# Antibody substitutions against ribosomal protein uL22

The target is large ribosomal subunit protein uL22 from Oleidesulfovibrio alaskensis: MQAKATAKFVRVSPRKARLVAQNVKGKPVEDAMNILRFTPQKAGGLIFKVMHSALANAEQLPGIDVDAMVVKQVIINEGPTWKRFLPRSMGRANRILKRTSHITVILEES

The starting antibody Fv, numbered sequentially along each chain, is: VH: EVQLVQSGAEVKKPGSSVKVSCKASGYTFTNLVIHWVRQAPGQGLEWIGEILTKKGLTKYNQKFKDRATLTVDKSTSTAYMELSSLRSEDTAVYYCARNKFGKGFEGIQVWGQGTLVTVSS VL: DIQMTQSPSSVSASVGDRVTITCKASQSPSFVFAWYQQKPGKSPKLLIYKFSKKKSGVPSRFSDSGSGTDFTLTISSLQPEDFATYFCQQYLYLADTFGGGTKVEIK

Predicted complex (target, then binder):
């Protein structure tokens, strides 16, 4: 049985999110969530929230065994990039890129 | 089995600090999560924070983050909780408690005996 | 953060009675949910964790049930040693959250 959750438009760059995601792919969900709980990078908390949502969705499945749940996939898709311009005293505008991601966590009973 | 033994009761004046110790015995101190929880008289349990003994990484309840400091001394297998700028509302029994890292879904398996901290003028 | 609302705050019951304690969570803690017993002057003691897994040595009269955001601890036949305060806990998020507690008094 599988359960999944997705968070769209999350304010983290896809590159940073993928670095954290690789640390938890394939692990038992309990281990993965403990790794994320103590992960200092912003993406750690963001992926944790999505993984919790996937686990809550798994709770709705009949006869689910949390000890058998593993992180099948953590999919990080690139979201929209927002552009901001800040005025400068020298007449040049600075462009600031605000990258976003779509984070999908898929849990599977092994 | 791991036992957690805490330092004795303390009486403190407002504005001072207290440092409670929590010594682990009977098992390897590394790779634990040590939690700190307090209970005011007649009240429920309030989580203060936790520390991973292997790396010293901490997480705090936002309410306490500016006043609480969690540390470990691996050489003595002892965890410490320091609470500064004490007020009368900080009068409580302070517990340390633990679970093994990677076993966080098993709840808090082992609790210390508690340390009464009384804050009075 | 997940807020836990526990009820009732106290209950008075006789030996042999069935006692039911409830906790409501502001959002699902999934399987990361526990019940504790605390006797006067003692540290809390874990009863049930991972929703429905009993700690070794916990009597069969203790059980829990529920799903989503609503959870129940049941003592099927109250014994004199069950006089205590009972707490629920979610421990999924960083700020562990306990219910307010239910004091069980033996008549």
């Amino acid at each position: 049985m599988q359960a999944k959750a997705t968070a769209k438009f999350v304010r983290v760059s896809p590159r940073k999110a993928r670095l954290v995601a690789q640390n938890v792919k394939g692990k038992p969900v309990e281990d993965a969530m403990n790794i994320l709980r103590f992960t200092p990078q912003k993406a750690g908390g963001l992926i944790f929230k999505v993984m919790h949502s996937a686990l809550a969705n798994a709770e709705q499945l009949p006869g689910i065994d949390v000890d058998a749940m593993v992180v099948k996939q953590v999919i990080i898709n690139e979201g929209p990039t927002w552009k901001r311009f800040l005025p400068r005293s020298m007449g040049r505008a600075n462009r600031i890129l605000k990258r976003t991601s779509h984070i999908t966590v898929i849990l599977e009973e092994s | 089995e791991v036992q957690l033994v805490q330092s004795g009761a303390e009486v403190k004046k407002p504005g001072s600090s207290v440092k409670v110790s929590c010594k682990a015995s009977g098992y390897t101190f590394t790779n634990l999560v040590i939690h700190w929880v307090r209970q005011a008289p007649g009240q429920g349990l309030e989580w203060i924070g936790e520390i991973l003994t292997k790396k010293g990484l901490t997480k705090y309840n936002q309410k306490f983050k500016d006043r609480a400091t969690l540390t470990v001394d691996k050489s003595t297998s002892t965890a410490y909780m320091e609470l500064s700028s004490l007020r009368s509302e900080d009068t409580a029994v302070y517990y340390c408690a633990r679970n093994k890292f990677g076993k966080g879904f098993e709840g808090i398996q082992v609790w210390g005996q508690g340390t009464l901290v009384t804050v009075s003028s | 953060d997940i807020q836990m609302t526990q009820s009732p705050s106290s209950v008075s019951a006789s030996v042999g009675d069935r006692v039911t304690i409830t906790c409501k969570a502001s959002q699902s803690p999934s399987f990361v949910f526990a019940w504790y017993q605390q006797k006067p002057g003692k540290s809390p003691k874990l009863l049930i964790y991972k929703f429905s897994k009993k700690k070794s040595g916990v009597p069969s009269r203790f059980s829990d049930s529920g799903s989503g955001t609503d959870f129940t601890l049941t003592i099927s036949s109250l014994q004199p040693e069950d006089f205590a305060t009972y707490f629920c806990q979610q421990y999924l998020y960083l700020a562990d959250t306990f219910g307010g507690g239910t004091k069980v008094e033996i008549k």

All structures and outcomes here are computed rather than measured, so real binding may differ.

## Design 1

Problem: What does light K53->N, in CDR-L2, do?

Solution: It is predicted to weaken binding. A positive charge is removed, but neither antibody is placed reliably on the target, so contacts cannot explain the result. The starting sequence remains the reference, the best design so far.

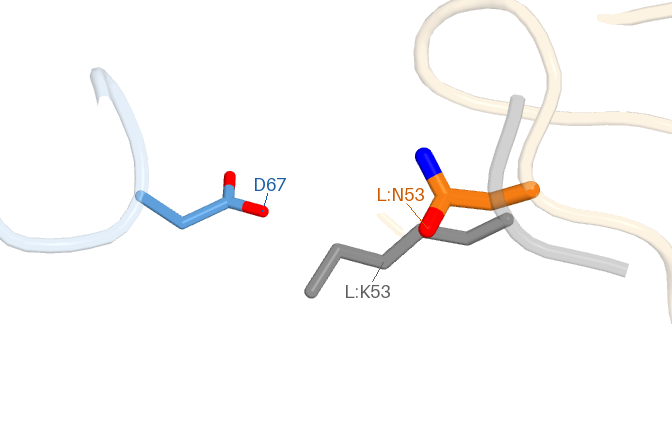
Light K53->N near target D67, with the old side chain gray, the new one orange and the target blue. The close-ups each come from a single predicted structure, whose polar contacts are dashed; the description keeps to bonds found in a majority of the models.

## Design 2

Problem: How do heavy V33->I (CDR-H1) and heavy G104->F (CDR-H3) fare together?

Solution: The pair is favored by the calculation and becomes the reference. A defined interface appears: heavy I33 lies against target F38, while heavy F104 touches target N34 and forms a backbone hydrogen bond to target E30. Added hydrophobic surface plausibly helps, though neither substitution can be credited alone.

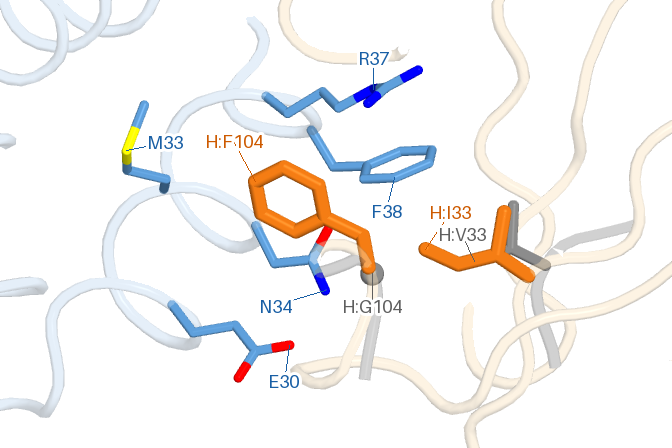
Heavy V33->I and G104->F with target E30, N34 and F38.

## Design 3

Problem: What follows from heavy F105->Y (CDR-H3) with light Y91->F (CDR-L3)?

Solution: This design is predicted to bind worse. In the reference, heavy F105 rests against target V29, E30 and M33, and light Y91 grazes target R37. With one ring gaining a hydroxyl and the other losing one, the antibody's placement becomes uncertain.

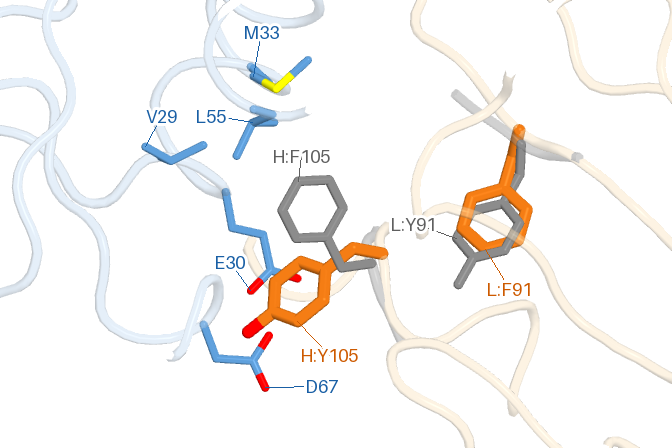
Heavy F105->Y and light Y91->F, overlaid on the reference pose, with target V29, E30 and M33.

## Design 4

Problem: What about heavy F105->N with light L92->I (CDR-L3)?

Solution: The calculation disfavors them. Light L92 normally contacts target F48 and H52, but the variant has no dependable placement. Losing the heavy F105 ring or changing the branching at light 92 could spoil the fit.

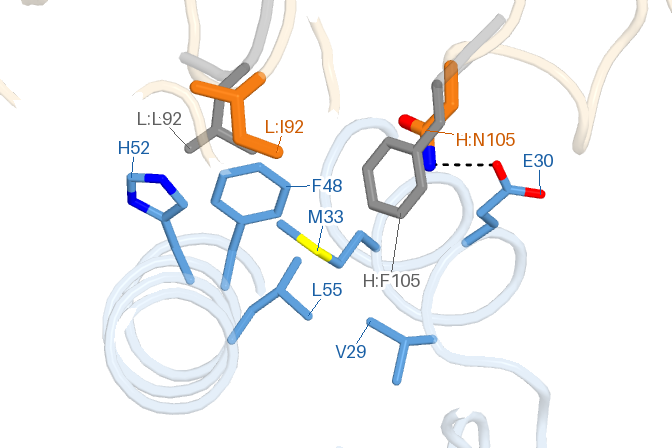
Heavy F105->N and light L92->I with target E30, M33, F48 and H52.

## Design 5

Problem: How does heavy F101->M (CDR-H3) with light L92->W compare?

Solution: The combination is predicted to be deleterious. Heavy F101 covers target N34 and I35 in the reference, while the variant's contacts are unresolved. Methionine may replace that ring poorly, or tryptophan may crowd target F48 and H52.

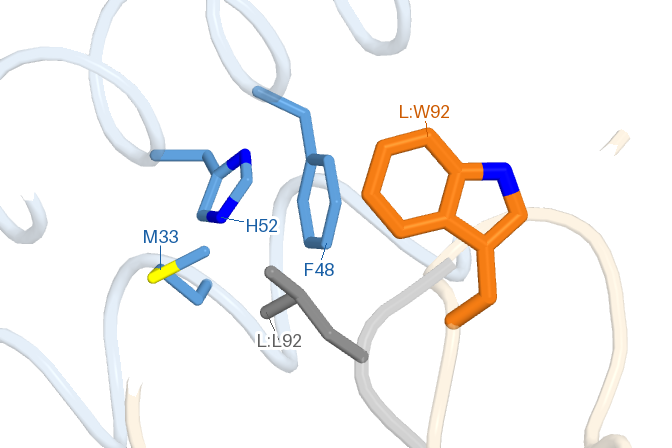
Light L92->W, overlaid on the reference pose, with target M33, F48 and H52.

## Design 6

Problem: What is the effect of light Y93->D, in CDR-L3?

Solution: It is predicted to be neutral and is not kept. The tyrosine touches and hydrogen-bonds to target H52, whereas aspartate only brushes target R37. Light S30 also loses its bond to target H52. The contacts do not explain why these losses cost so little.

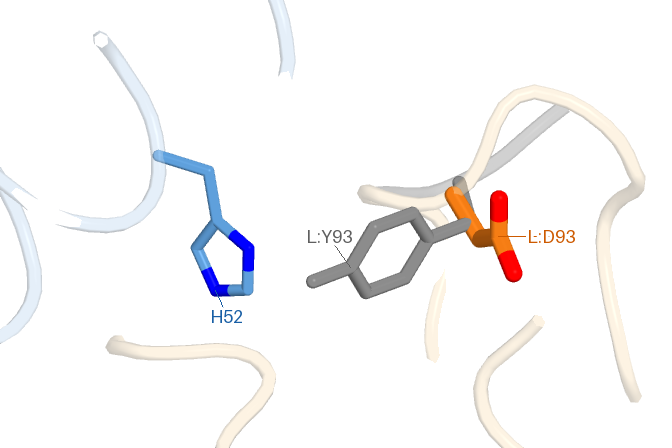
Light Y93->D beside target H52.

## Design 7

Problem: What happens with heavy I33->R and light L92->Y?

Solution: Binding is predicted to weaken greatly, and no reliable placement remains. Arginine puts a charge where isoleucine meets target F38, and tyrosine adds bulk near target F48 and H52. Either could disrupt packing.

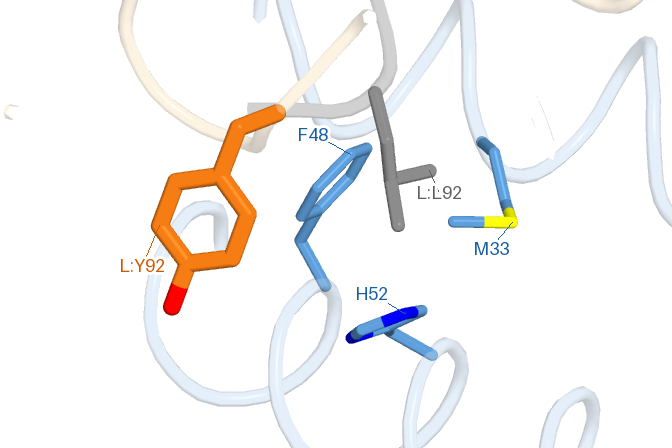
Light L92->Y, overlaid on the reference pose, with target M33, F48 and H52.

## Design 8

Problem: How do light Y91->H and L94->E, both in CDR-L3, fare?

Solution: They are predicted to strengthen binding and are carried forward. Both old residues merely skim target R37. Now light H91 hydrogen-bonds to it, and light E94 forms a salt bridge with target K49. These polar pairings may outweigh some lost contacts and a new like-charge approach between heavy E106 and target E30.

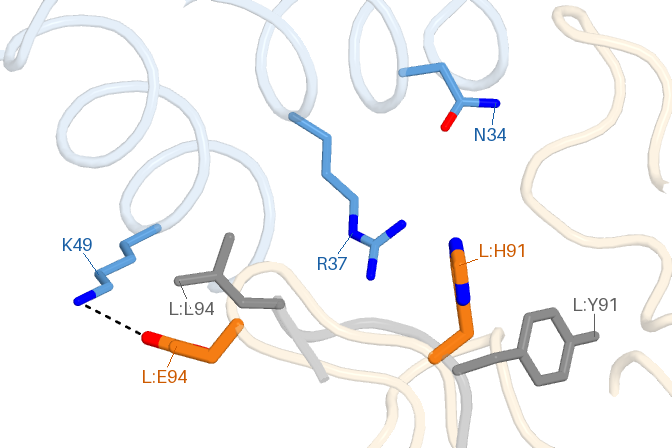
Light Y91->H and L94->E with target N34, R37 and K49.

## Design 9

Problem: What does light K53->R do?

Solution: Predicted binding is about the same, so the reference stands. Lysine and arginine each form a salt bridge with target D67, suggesting that either positive side chain serves.

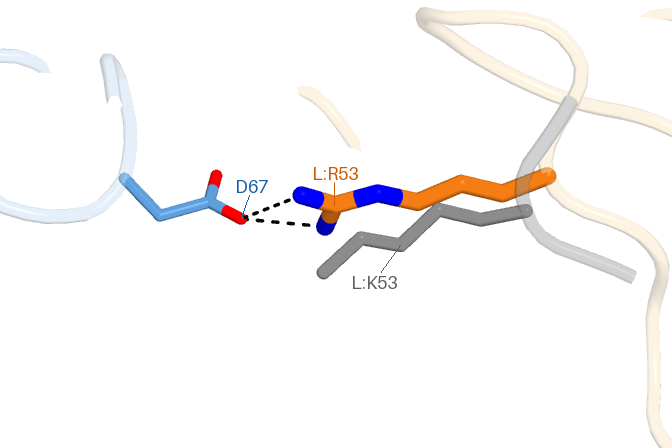
Light K53->R beside target D67.

## Design 10

Problem: What if heavy L52->S (CDR-H2) accompanies light K53->R?

Solution: This design is predicted to bind better, and both substitutions are kept. Light R53 maintains the bridge to target D67. Serine gives up most of leucine's contact with target F38, which heavy F101 now reaches. Since light K53->R alone is neutral, serine probably makes the difference, perhaps by letting neighboring loops settle.

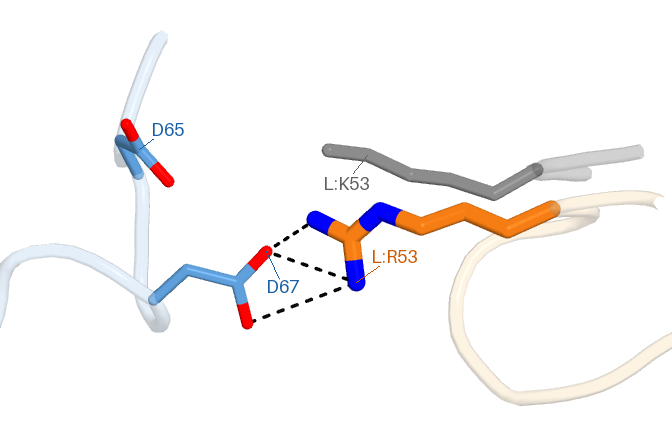
Light K53->R with target D65 and D67.

## Design 11

Problem: What results from heavy I33->V with light Y93->D?

Solution: The calculation strongly disfavors the pair, and the placement becomes unreliable. In the reference, heavy I33 contacts target N34 and F38, and light Y93 now nestles among target L36, R37, G44, G45 and F48. That ring may matter more than in design 6, although shortening heavy I33 could also contribute.

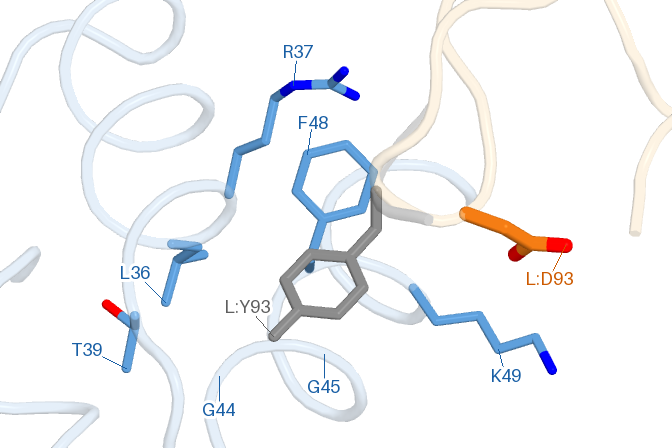
Light Y93->D, overlaid on the reference pose, with target L36, R37, G44, G45 and F48.

## Design 12

Problem: How does heavy F105->Y with light F51->Y (CDR-L2) compare?

Solution: It is predicted to bind far worse, with no trustworthy placement. In the reference, heavy F105 meets target E30, L55 and V66, and light F51 meets target E59 and V66. Burying hydroxyls against this partly hydrophobic surface may be costly.

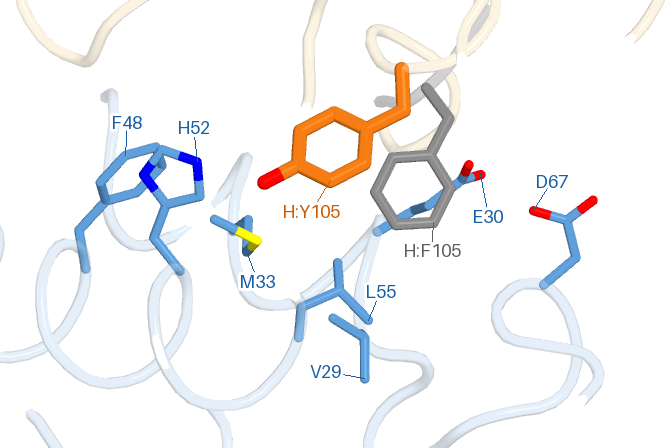
Heavy F105->Y with target E30, M33 and L55.

## Design 13

Problem: What is the effect of light V32->G, in CDR-L1?

Solution: It is predicted to be beneficial and joins the reference. Valine scarcely reaches target H52, and glycine makes no consistent contact. Elsewhere, heavy G102 and K103 gain backbone hydrogen bonds to target N34 as heavy F101 loses its own, and heavy S52 settles against target F38. The benefit therefore seems indirect.

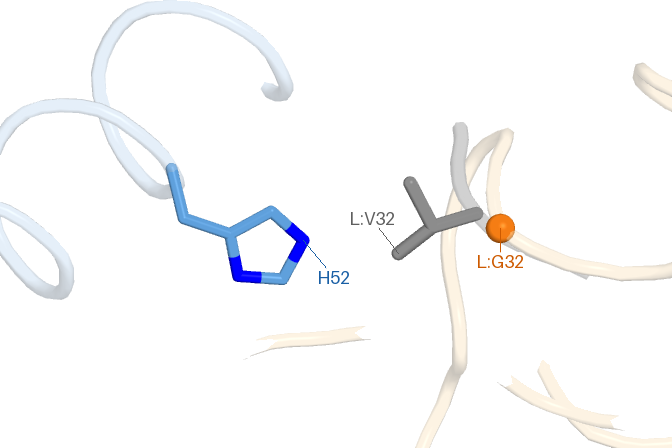
Light V32->G near target H52.

## Design 14

Problem: What happens with heavy F105->V and light L92->H?

Solution: Predicted binding weakens sharply, and the variant cannot be placed with confidence. Valine may be too short to span target E30, M33, L55 and V66 as phenylalanine does. Polar histidine may also suit target F48 and H52 less well than leucine.

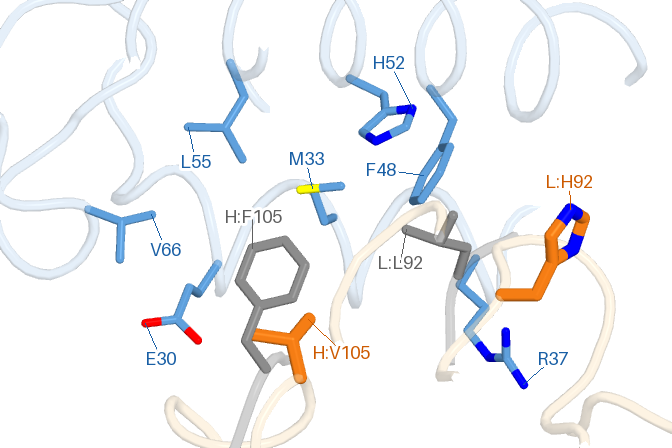
Heavy F105->V and light L92->H, overlaid on the reference pose, with target M33, F48, H52, L55 and V66.

## Design 15

Problem: How do heavy F105->Y and light Y93->D fare together?

Solution: They are predicted to be highly deleterious. Heavy Y105 still touches target E30 and M33, but loses target L55, V66 and the backbone bond to E30. Light D93 keeps its backbone bond to target R37 but lacks the ring's contacts with target G44, G45 and F48. Reduced packing at either site is a likely cause.

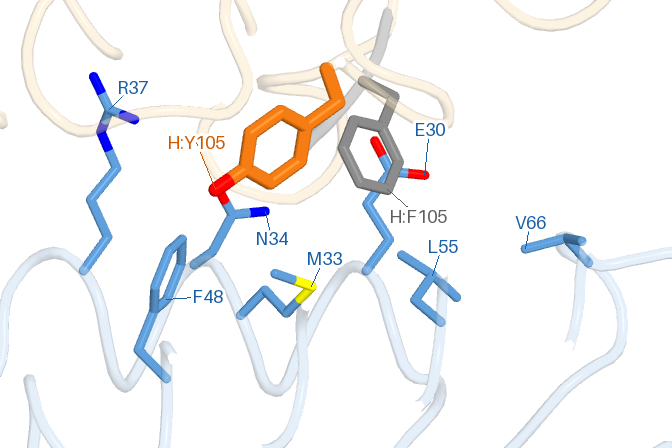
Heavy F105->Y with target E30, M33, L55 and V66.

## Design 16

Problem: What follows from heavy I33->H with heavy F104->Y?

Solution: The pair is strongly disfavored by the calculation. Heavy H33 still meets target F38. Heavy Y104 retains most ring contacts but loses target R37 and the backbone bond to target E30. Added polarity at either position may unsettle the fit, as heavy E50, S52 and F101 also lose contacts.

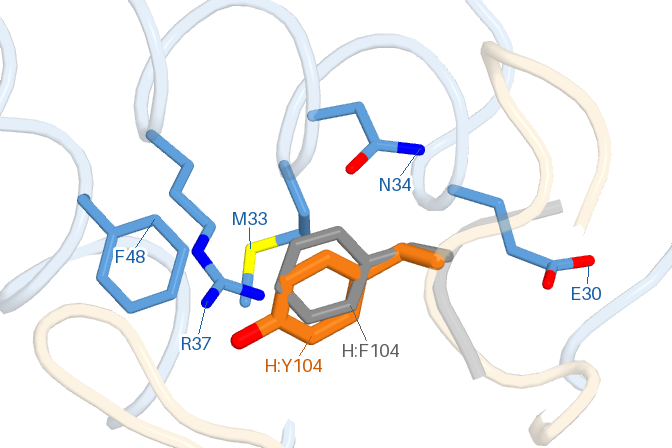
Heavy F104->Y with target E30, M33, N34, R37 and F48.

## What the target wants

Design 13 is the best overall, predicted to bind far better than the start: VH: EVQLVQSGAEVKKPGSSVKVSCKASGYTFTNLIIHWVRQAPGQGLEWIGEISTKKGLTKYNQKFKDRATLTVDKSTSTAYMELSSLRSEDTAVYYCARNKFGKFFEGIQVWGQGTLVTVSS VL: DIQMTQSPSSVSASVGDRVTITCKASQSPSFGFAWYQQKPGKSPKLLIYKFSRKKSGVPSRFSDSGSGTDFTLTISSLQPEDFATYFCQQHLYEADTFGGGTKVEIK

It carries heavy V33->I, L52->S and G104->F, and light V32->G, K53->R, Y91->H and L94->E.

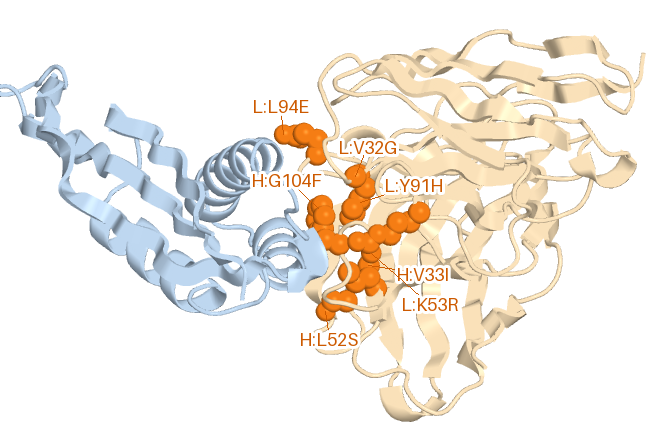
The final complex, with the target pale blue, the antibody pale orange and substituted side chains as orange spheres.

The predictions favor a hydrophobic center against the target's helices. Heavy F104 and F105 cover target M33, F48, L55 and V66, while heavy I33 and F101 meet target F38. Light L92 contacts target F48 and H52, and aromatic light Y93 lies over target G44 and G45.

Around this center, they favor complementary charges: heavy E50 and light D96 pair with target R37, light K50 with target E30 and D67, and light R53 with target D67. Polar light H91 and E94 are favored together, though both end up contacting target R37 and the bridge to target K49 does not persist. Small residues are preferred at heavy 52 and light 32.

The calculations argue against replacing heavy F105 or light L92, adding polarity at heavy 33 or 104, or removing the light Y93 ring once it is well seated. These cautions come from paired substitutions, so each position's share remains uncertain.